The target is the bacterial UPF0235 protein A2W34_04650, or possibly one domain of it: MGRLRLHVTPGAREEGIAGWRGESLRLKVRERPQKGRANEAVIRLLARRLGIPRASIGIVHGAGSRDKLVEVEGFSDEELRSGLGPAAH

The starting binder is a nanobody, numbered sequentially along its chain rather than by an antibody scheme: QVQLVESGGGLVQAGGSLRLSCAASGSVSNILIMGWYRQAPGKQRELVATITKRGKIFYADSVKGRFTISRDNAKNTVYLQMNSLKPEDTAVYYCRHLILLRGGFEDYWGQGTQVTVSS

Structure prediction before any mutation:
Amino acid sequence: MGRLRLHVTPGAREEGIAGWRGESLRLKVRERPQKGRANEAVIRLLARRLGIPRASIGIVHGAGSRDKLVEVEGFSDEELRSGLGPAAH
Amino acid sequence: QVQLVESGGGLVQAGGSLRLSCAASGSVSNILIMGWYRQAPGKQRELVATITKRGKIFYADSVKGRFTISRDNAKNTVYLQMNSLKPEDTAVYYCRHLILLRGGFEDYWGQGTQVTVSS
């Protein structure tokens, strides 16, 4: 189970993975934050990027926050770090 | 350059079986996901089954109990055994590898193999 820290920008014009800032991967989603819509979009974006089912990705901390911790089945922390983008300054 | 080549598709009657294979050509290391997707006419491409480098397997609900994914890591080859086939399984089946390279994850897709299940 790989762990992935996220910083999520809801309501963005374009969705996507915006690279690493420190230990957090920056994500942008089009959905607004209300009623869990941004969380669903985060899970969908990661599942699509990795090619795994949504059920394989869970938000374990920060469901109501822009700063989230997720777990990803089938990957290690290092694989997620190395694969989802270079470090950002 | 990595190229994926699917084989094993064809025409089969309902209740029958097919085994798909997908081999990676070229010098390939660090494949994190091998998997199968399918696309029926007028539908979006959907996940069928995946297997991770660490051995975790995922199936779409529609194929659980009927399809089995397996792999041969020495040959960089992934297989899909499809049993108890139904007409609704008719689709083009695509092989996918997710590979970790210096620049991050890269997706590689095969050109697809047709599976047609007649009633």

The site is a largely hydrophobic patch formed by target L50, I52, P53, F75 and L84, bordered by positive R48 and R49 and negative E73 and E79. It spans helices and loops, with accessible backbone at target G51, G74 and G83. The nanobody meets it with all three binding loops (CDRs) and part of its framework.

Every structure and outcome here is a computed prediction, not a laboratory measurement. Each step mutates the reference, the best design so far.

## Step 1: G104E

Binder G104, in CDR3, only grazes target S82 and G83. Does G104E tend to improve or spoil predicted binding?

Result: It tends to spoil it. The glutamate lies against target A87, but binder L98 and F105 lose target F75, and F105 loses its backbone hydrogen bond to target G83. The added side chain probably displaces the loop.

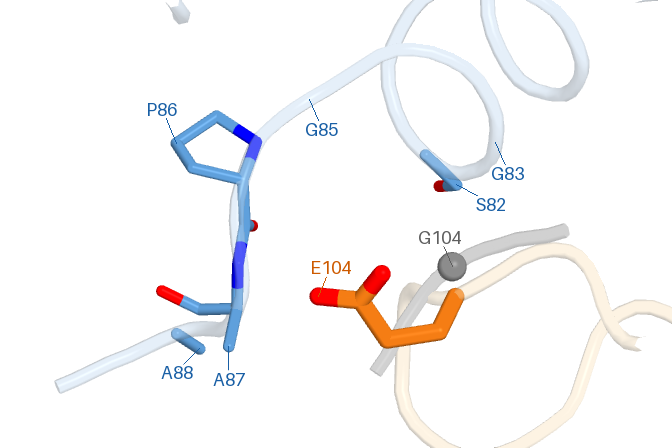
G104E near target S82, G83 and A87, with the old side chain gray, the new one orange and target residues blue. In every panel, a dashed line is a polar contact in that particular model; the discussion ignores those that don't recur across predictions.

## Step 2: L98W and G104L

In CDR3, L98 rests on target L50 and F75, while G104 skims target S82 and G83. What is the expected effect of L98W with G104L?

Result: They are expected to diminish binding greatly. The complex cannot be placed reliably. Crowding is plausible, though either mutation could be responsible.

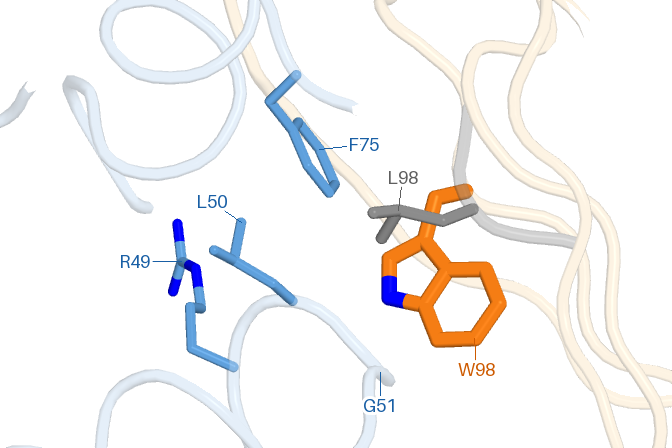
L98W with target R49, L50, G51 and F75.

## Step 3: R54N and F58I

In CDR2, R54 forms a salt bridge with target E79, and F58 covers target I52, P53 and S56. Are R54N and F58I together positive, negative or null for predicted affinity?

Result: Negative, most likely. N54 merely brushes target G74, and I58 keeps only target P53. Both the lost charge pair and the reduced coverage may matter.

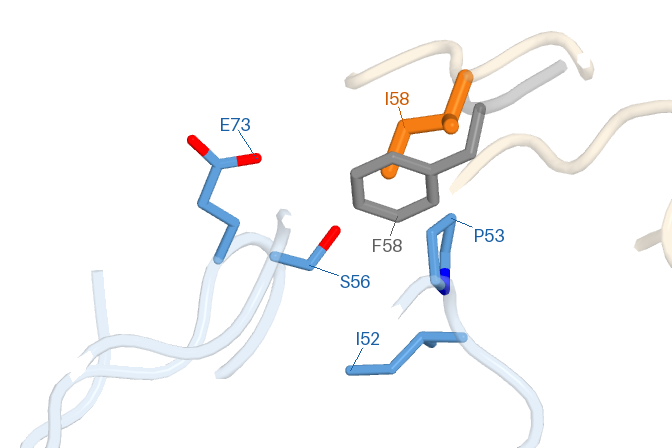
F58I with target I52, P53, S56 and E73.

## Step 4: L32M and L101R

L32, in CDR1, leans on target F75 and E79; L101, in CDR3, has no lasting contact. Would dropping L32M with L101R mean missing a better binder?

Result: Yes, the pair is predicted to bind better and becomes the reference. M32 touches the same residues and R101 stays free of the target, so the contacts do not explain the gain.

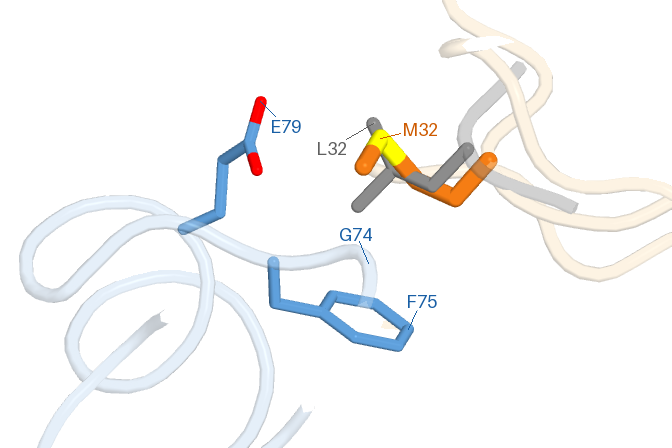
L32M with target G74, F75 and E79.

## Step 5: E106V

E106, in CDR3, makes no persistent contact with the target. What affinity change is expected for E106V?

Result: None to speak of, so the reference stands. Valine also stays clear, which probably explains why removing the charge matters so little.

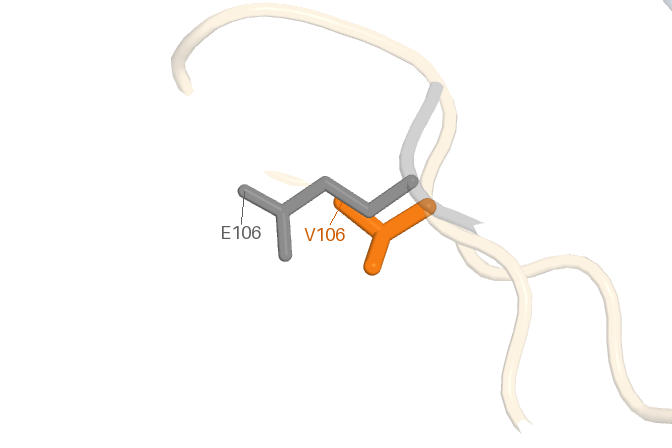
E106V, with no target residue close enough to draw.

## Step 6: G104T

Binder G104 still sits at the fringe of target S82 and G83. Does G104T help or harm predicted binding?

Result: It tends to harm it. Threonine hydrogen bonds to target R49 and, backbone to backbone, to target S82, while binder L100 loses target E79. The new bonds may not repay the adjustment of the loop.

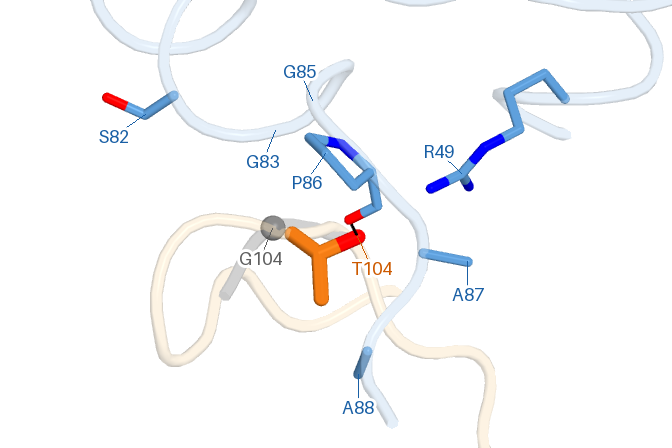
G104T with target R49, S82, G83 and A87.

## Step 7: I33V

I33, in CDR1, nestles against target I52 and F75. What should we expect I33V to do to binding?

Result: It is expected to enhance binding and is carried forward. Valine keeps both contacts, and a hydrogen bond from binder R96 moves from the backbone of target L50 to that of R48. Removing one carbon may let the surfaces settle together more comfortably.

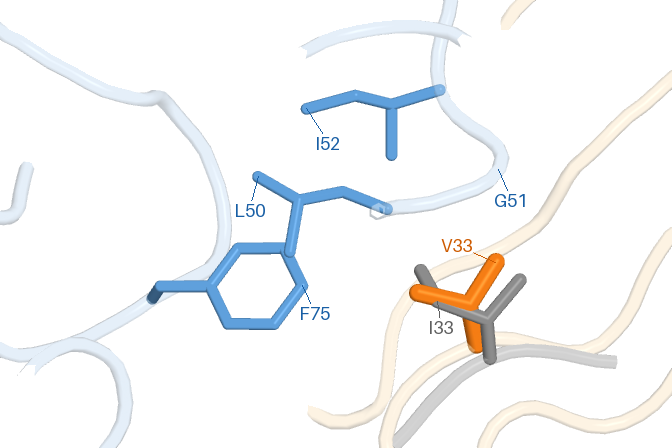
I33V with target L50, G51, I52 and F75.

## Step 8: V33G, T52N and L100T

Binder V33 touches target I52 and F75, binder T52 meets target G74, and binder L100 lies on target E79 and S82. How do V33G, T52N and L100T rate together for predicted affinity?

Result: Strongly negative, most likely. N52 bonds to the backbone of target G74, but G33 loses its contacts and T100 scarcely reaches target S82. Binder K53 gains a salt bridge to target E79 while binder K56 loses one to target E73. Lost hydrophobic packing is a likely cause, though no mutation is isolated.

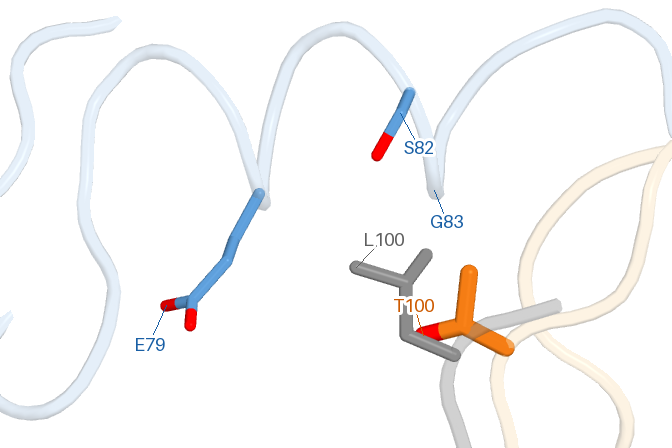
L100T with target E79, S82 and G83.

## Step 9: M34S and K53R

M34, in CDR1, has no stable target contact, and K53, in CDR2, just reaches target E79. Would we miss a better binder by discarding M34S with K53R?

Result: No, predicted binding is about the same, and neither is kept. S34 stays out of contact, while R53 forms a salt bridge with target E79. Such exposed charge pairs often add little, because water competes for both partners.

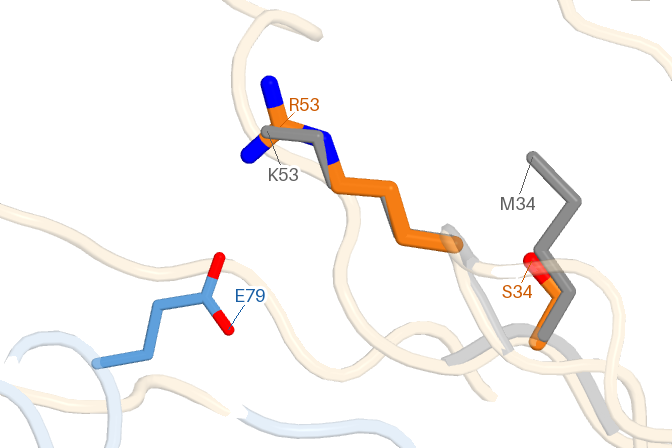
K53R and M34S, with target E79.

## Step 10: L98D

Binder L98 sits against target L50 and F75. Which way is affinity expected to move with L98D?

Result: A large decrease is predicted. Aspartate hardly touches target R49, L50 and G51, and target R49 loses its backbone hydrogen bond from binder R96 and its salt bridge with binder D107. A short, charged side chain probably suits this greasy surface poorly.

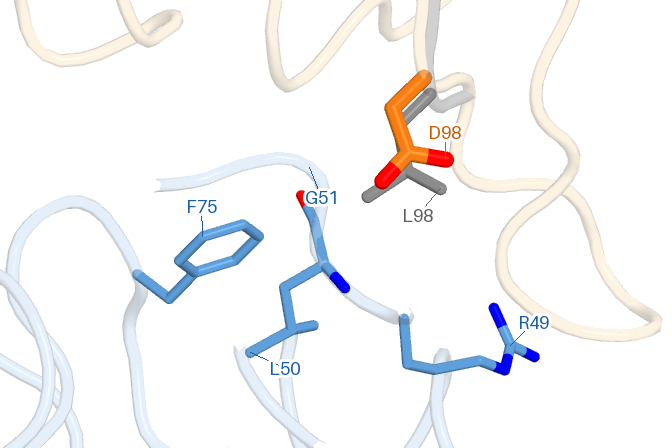
L98D with target R49, L50, G51 and F75.

## Step 11: K53R, G104T and D107E

Binder K53 grazes target E79, binder G104 grazes target S82 and G83, and binder D107 pairs with target R49. Do K53R, G104T and D107E together improve or spoil predicted binding?

Result: They tend to improve it, and all three enter the reference. T104 now bonds to the backbone of target G83, and binder T52 to that of target G74. R53 still only grazes target E79, E107 leaves the target, and binder R54 trades its salt bridge with target E79 for packing. G104T alone was unfavorable, so its effect appears to depend on its companions or on I33V; no single mutation can take the credit.

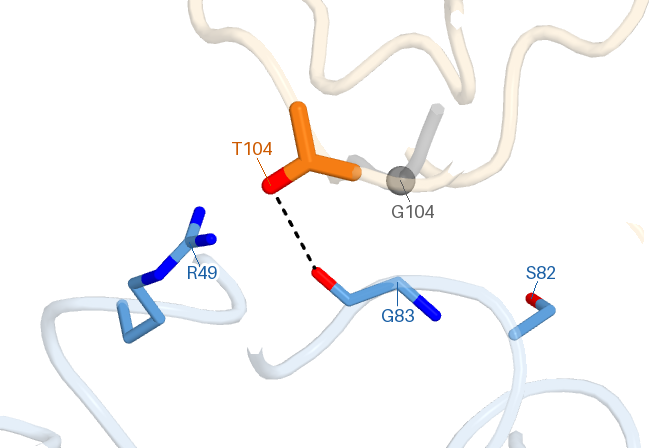
G104T with target R49, S82 and G83.

## Step 12: L98M and F105Y

Binder L98 touches target L50. Binder F105 packs against target L50, G83 and L84, and its backbone bonds to target R49 and G83. What effect is expected from L98M with F105Y?

Result: They are expected to weaken binding sharply. M98 adds target G51, and Y105 reaches target F75 and bonds to the backbone of target E79. However, both of F105's backbone bonds and the contact with target L84 disappear, suggesting that CDR3 is poorly seated.

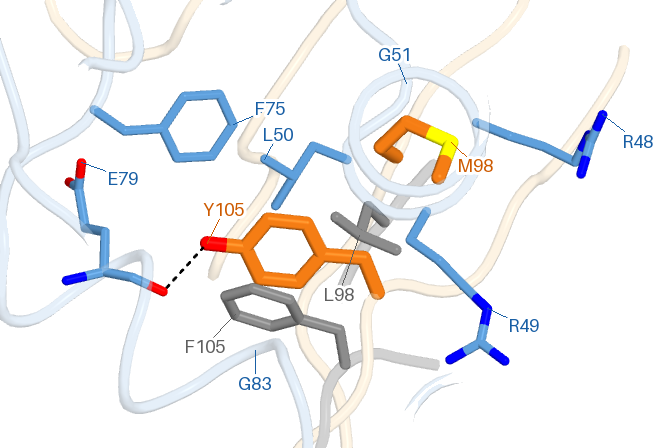
F105Y and L98M with target R49, L50, G51, F75, E79 and G83.

## Step 13: F58L and F105Y

Binder F58 spans target I52, P53, S56 and E73, while binder F105 occupies the area around target L50, G83 and L84. Is F58L with F105Y positive, negative or null for predicted affinity?

Result: Very negative, most likely. Y105 preserves the old contacts this time and adds target F75 and E79, but L58 retains only target P53. That points toward the lost ring at 58, although a cost from tyrosine's hydroxyl cannot be excluded.

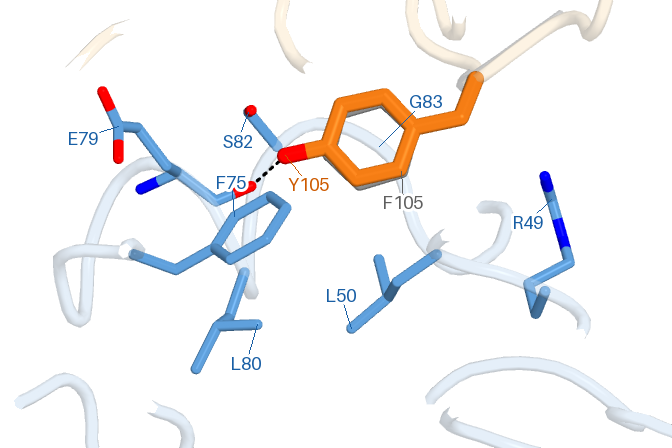
F105Y with target R49, L50, F75, E79 and G83.

## Step 14: F58W and R96L

Binder F58 lies across target I52, P53, S56 and E73; binder R96 bonds to the backbone of target R49. Would leaving out F58W with R96L cost us a better binder?

Result: No, predicted binding declines steeply. W58, despite its size, touches only target P53, and L96 barely meets target G51. Binder T50 also loses its bond to the G51 backbone. Poor ring fit and the loss of arginine's hydrogen bond could both contribute.

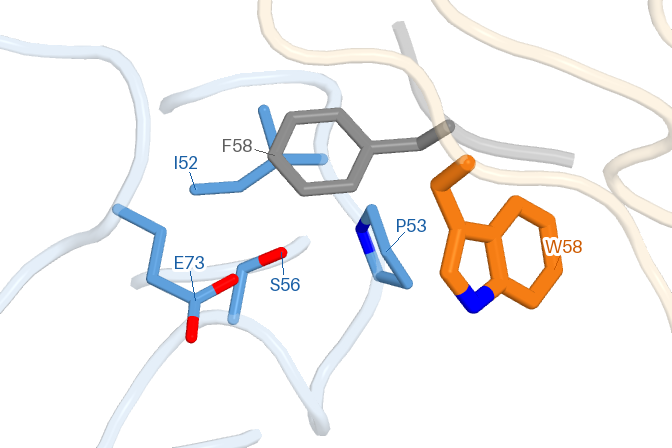
F58W with target I52, P53, S56 and E73.

## Step 15: R54P, T104L and F105L

Binder R54 lies along target F75, S76 and E79. Binder T104 and F105 both bond to target G83, with F105 also engaging target R49, L50 and L84. What affinity change is expected from R54P, T104L and F105L?

Result: A large predicted decrease, with no dependable binding arrangement. Proline may distort CDR2 while the leucines unsettle CDR3, but their effects cannot be separated.

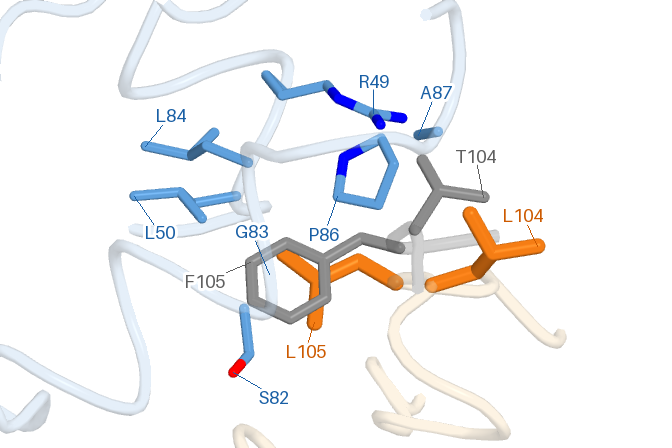
F105L and T104L with target R49, L50, S82, G83 and L84.

## Step 16: F58I, R96Q and T104I

Binder F58 covers the patch around target P53, while binder R96 and T104 bond to the backbone of target R49 and G83, respectively. Do F58I, R96Q and T104I help or hurt predicted binding?

Result: They tend to hurt it badly. No trustworthy complex emerges, perhaps because several attachment points are disturbed at once.

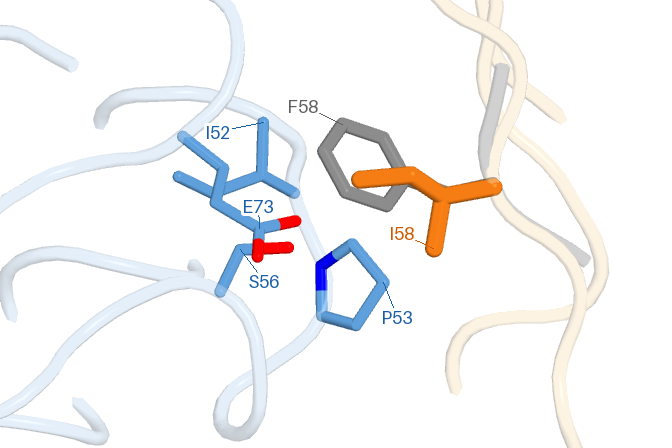
F58I with target I52, P53, S56 and E73.

## Step 17: F105L

Binder F105 presses on target L50, G83 and L84, with backbone bonds to target R49 and G83. What is F105L alone expected to do?

Result: It is expected to diminish binding greatly. Leucine touches only target R49 and G83, and both backbone bonds vanish; a new salt bridge from binder R53 to target E79 does not compensate. The broad ring probably both fills this surface and positions the loop's backbone.

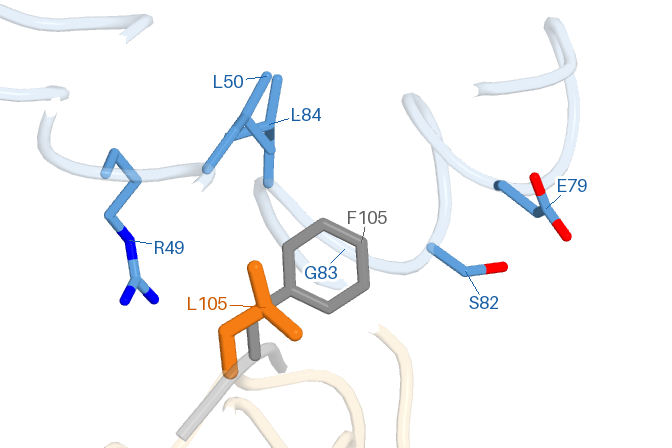
F105L with target R49, L50, G83 and L84.

## Step 18: F58V and L98Y

Binder F58 contacts target I52, P53, S56 and E73, and binder L98 contacts target L50. How would you rate F58V with L98Y for predicted affinity?

Result: Heavily negative, most likely. The binder's position becomes uncertain. Valine may be too small at 58, tyrosine too bulky at 98, or both.

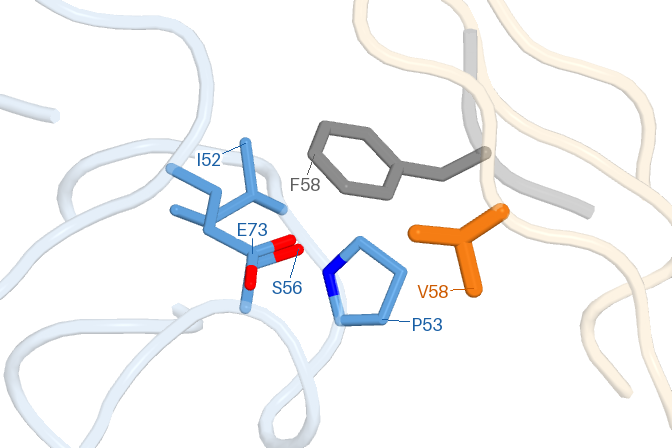
F58V with target I52, P53, S56 and E73.

## What this target wants

The best design comes from step 11 and carries L32M, I33V, K53R, L101R, G104T and D107E. Its interface is modelled confidently, and it is predicted to bind far better than the start.

Its sequence is: QVQLVESGGGLVQAGGSLRLSCAASGSVSNIMVMGWYRQAPGKQRELVATITRRGKIFYADSVKGRFTISRDNAKNTVYLQMNSLKPEDTAVYYCRHLILRRGTFEEYWGQGTQVTVSS

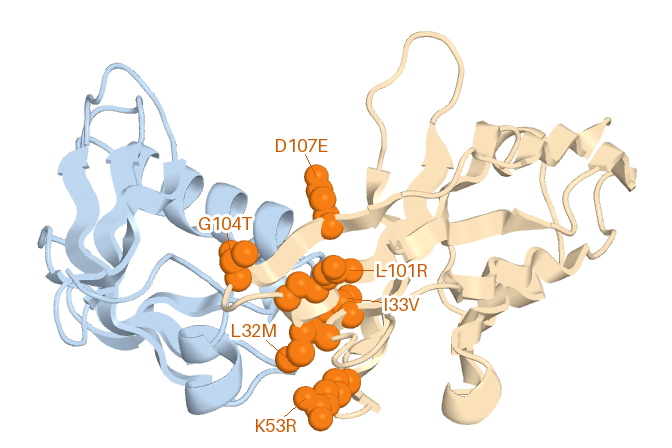
The final complex, with the target pale blue, the binder pale orange and side chains that differ from the start as orange spheres.

The predictions favor closely fitted hydrophobic side chains: F105 against target L50, G83 and L84, L98 against target L50, and F58 across target I52 and P53. Single mutations support the first two. Every replacement of F58 fares worse, but always alongside other mutations. Beside target F75, binder position 33 does better with valine than isoleucine.

Around this core, the favored design bonds to the target's backbone through binder T50, T52, R96, T104 and F105, and pairs binder K56 with target E73. Extra hydrogen bonds or salt bridges do not by themselves promise a predicted gain. Position 106 tolerates valine, whereas threonine at 104 succeeds only in combination.

The predictions argue against aspartate at 98, glutamate at 104 and giving up the ring at 105. More tentatively, they discourage aromatic bulk at 98, tyrosine at 105, stripping the side chain from 33, and replacing F58 or R96.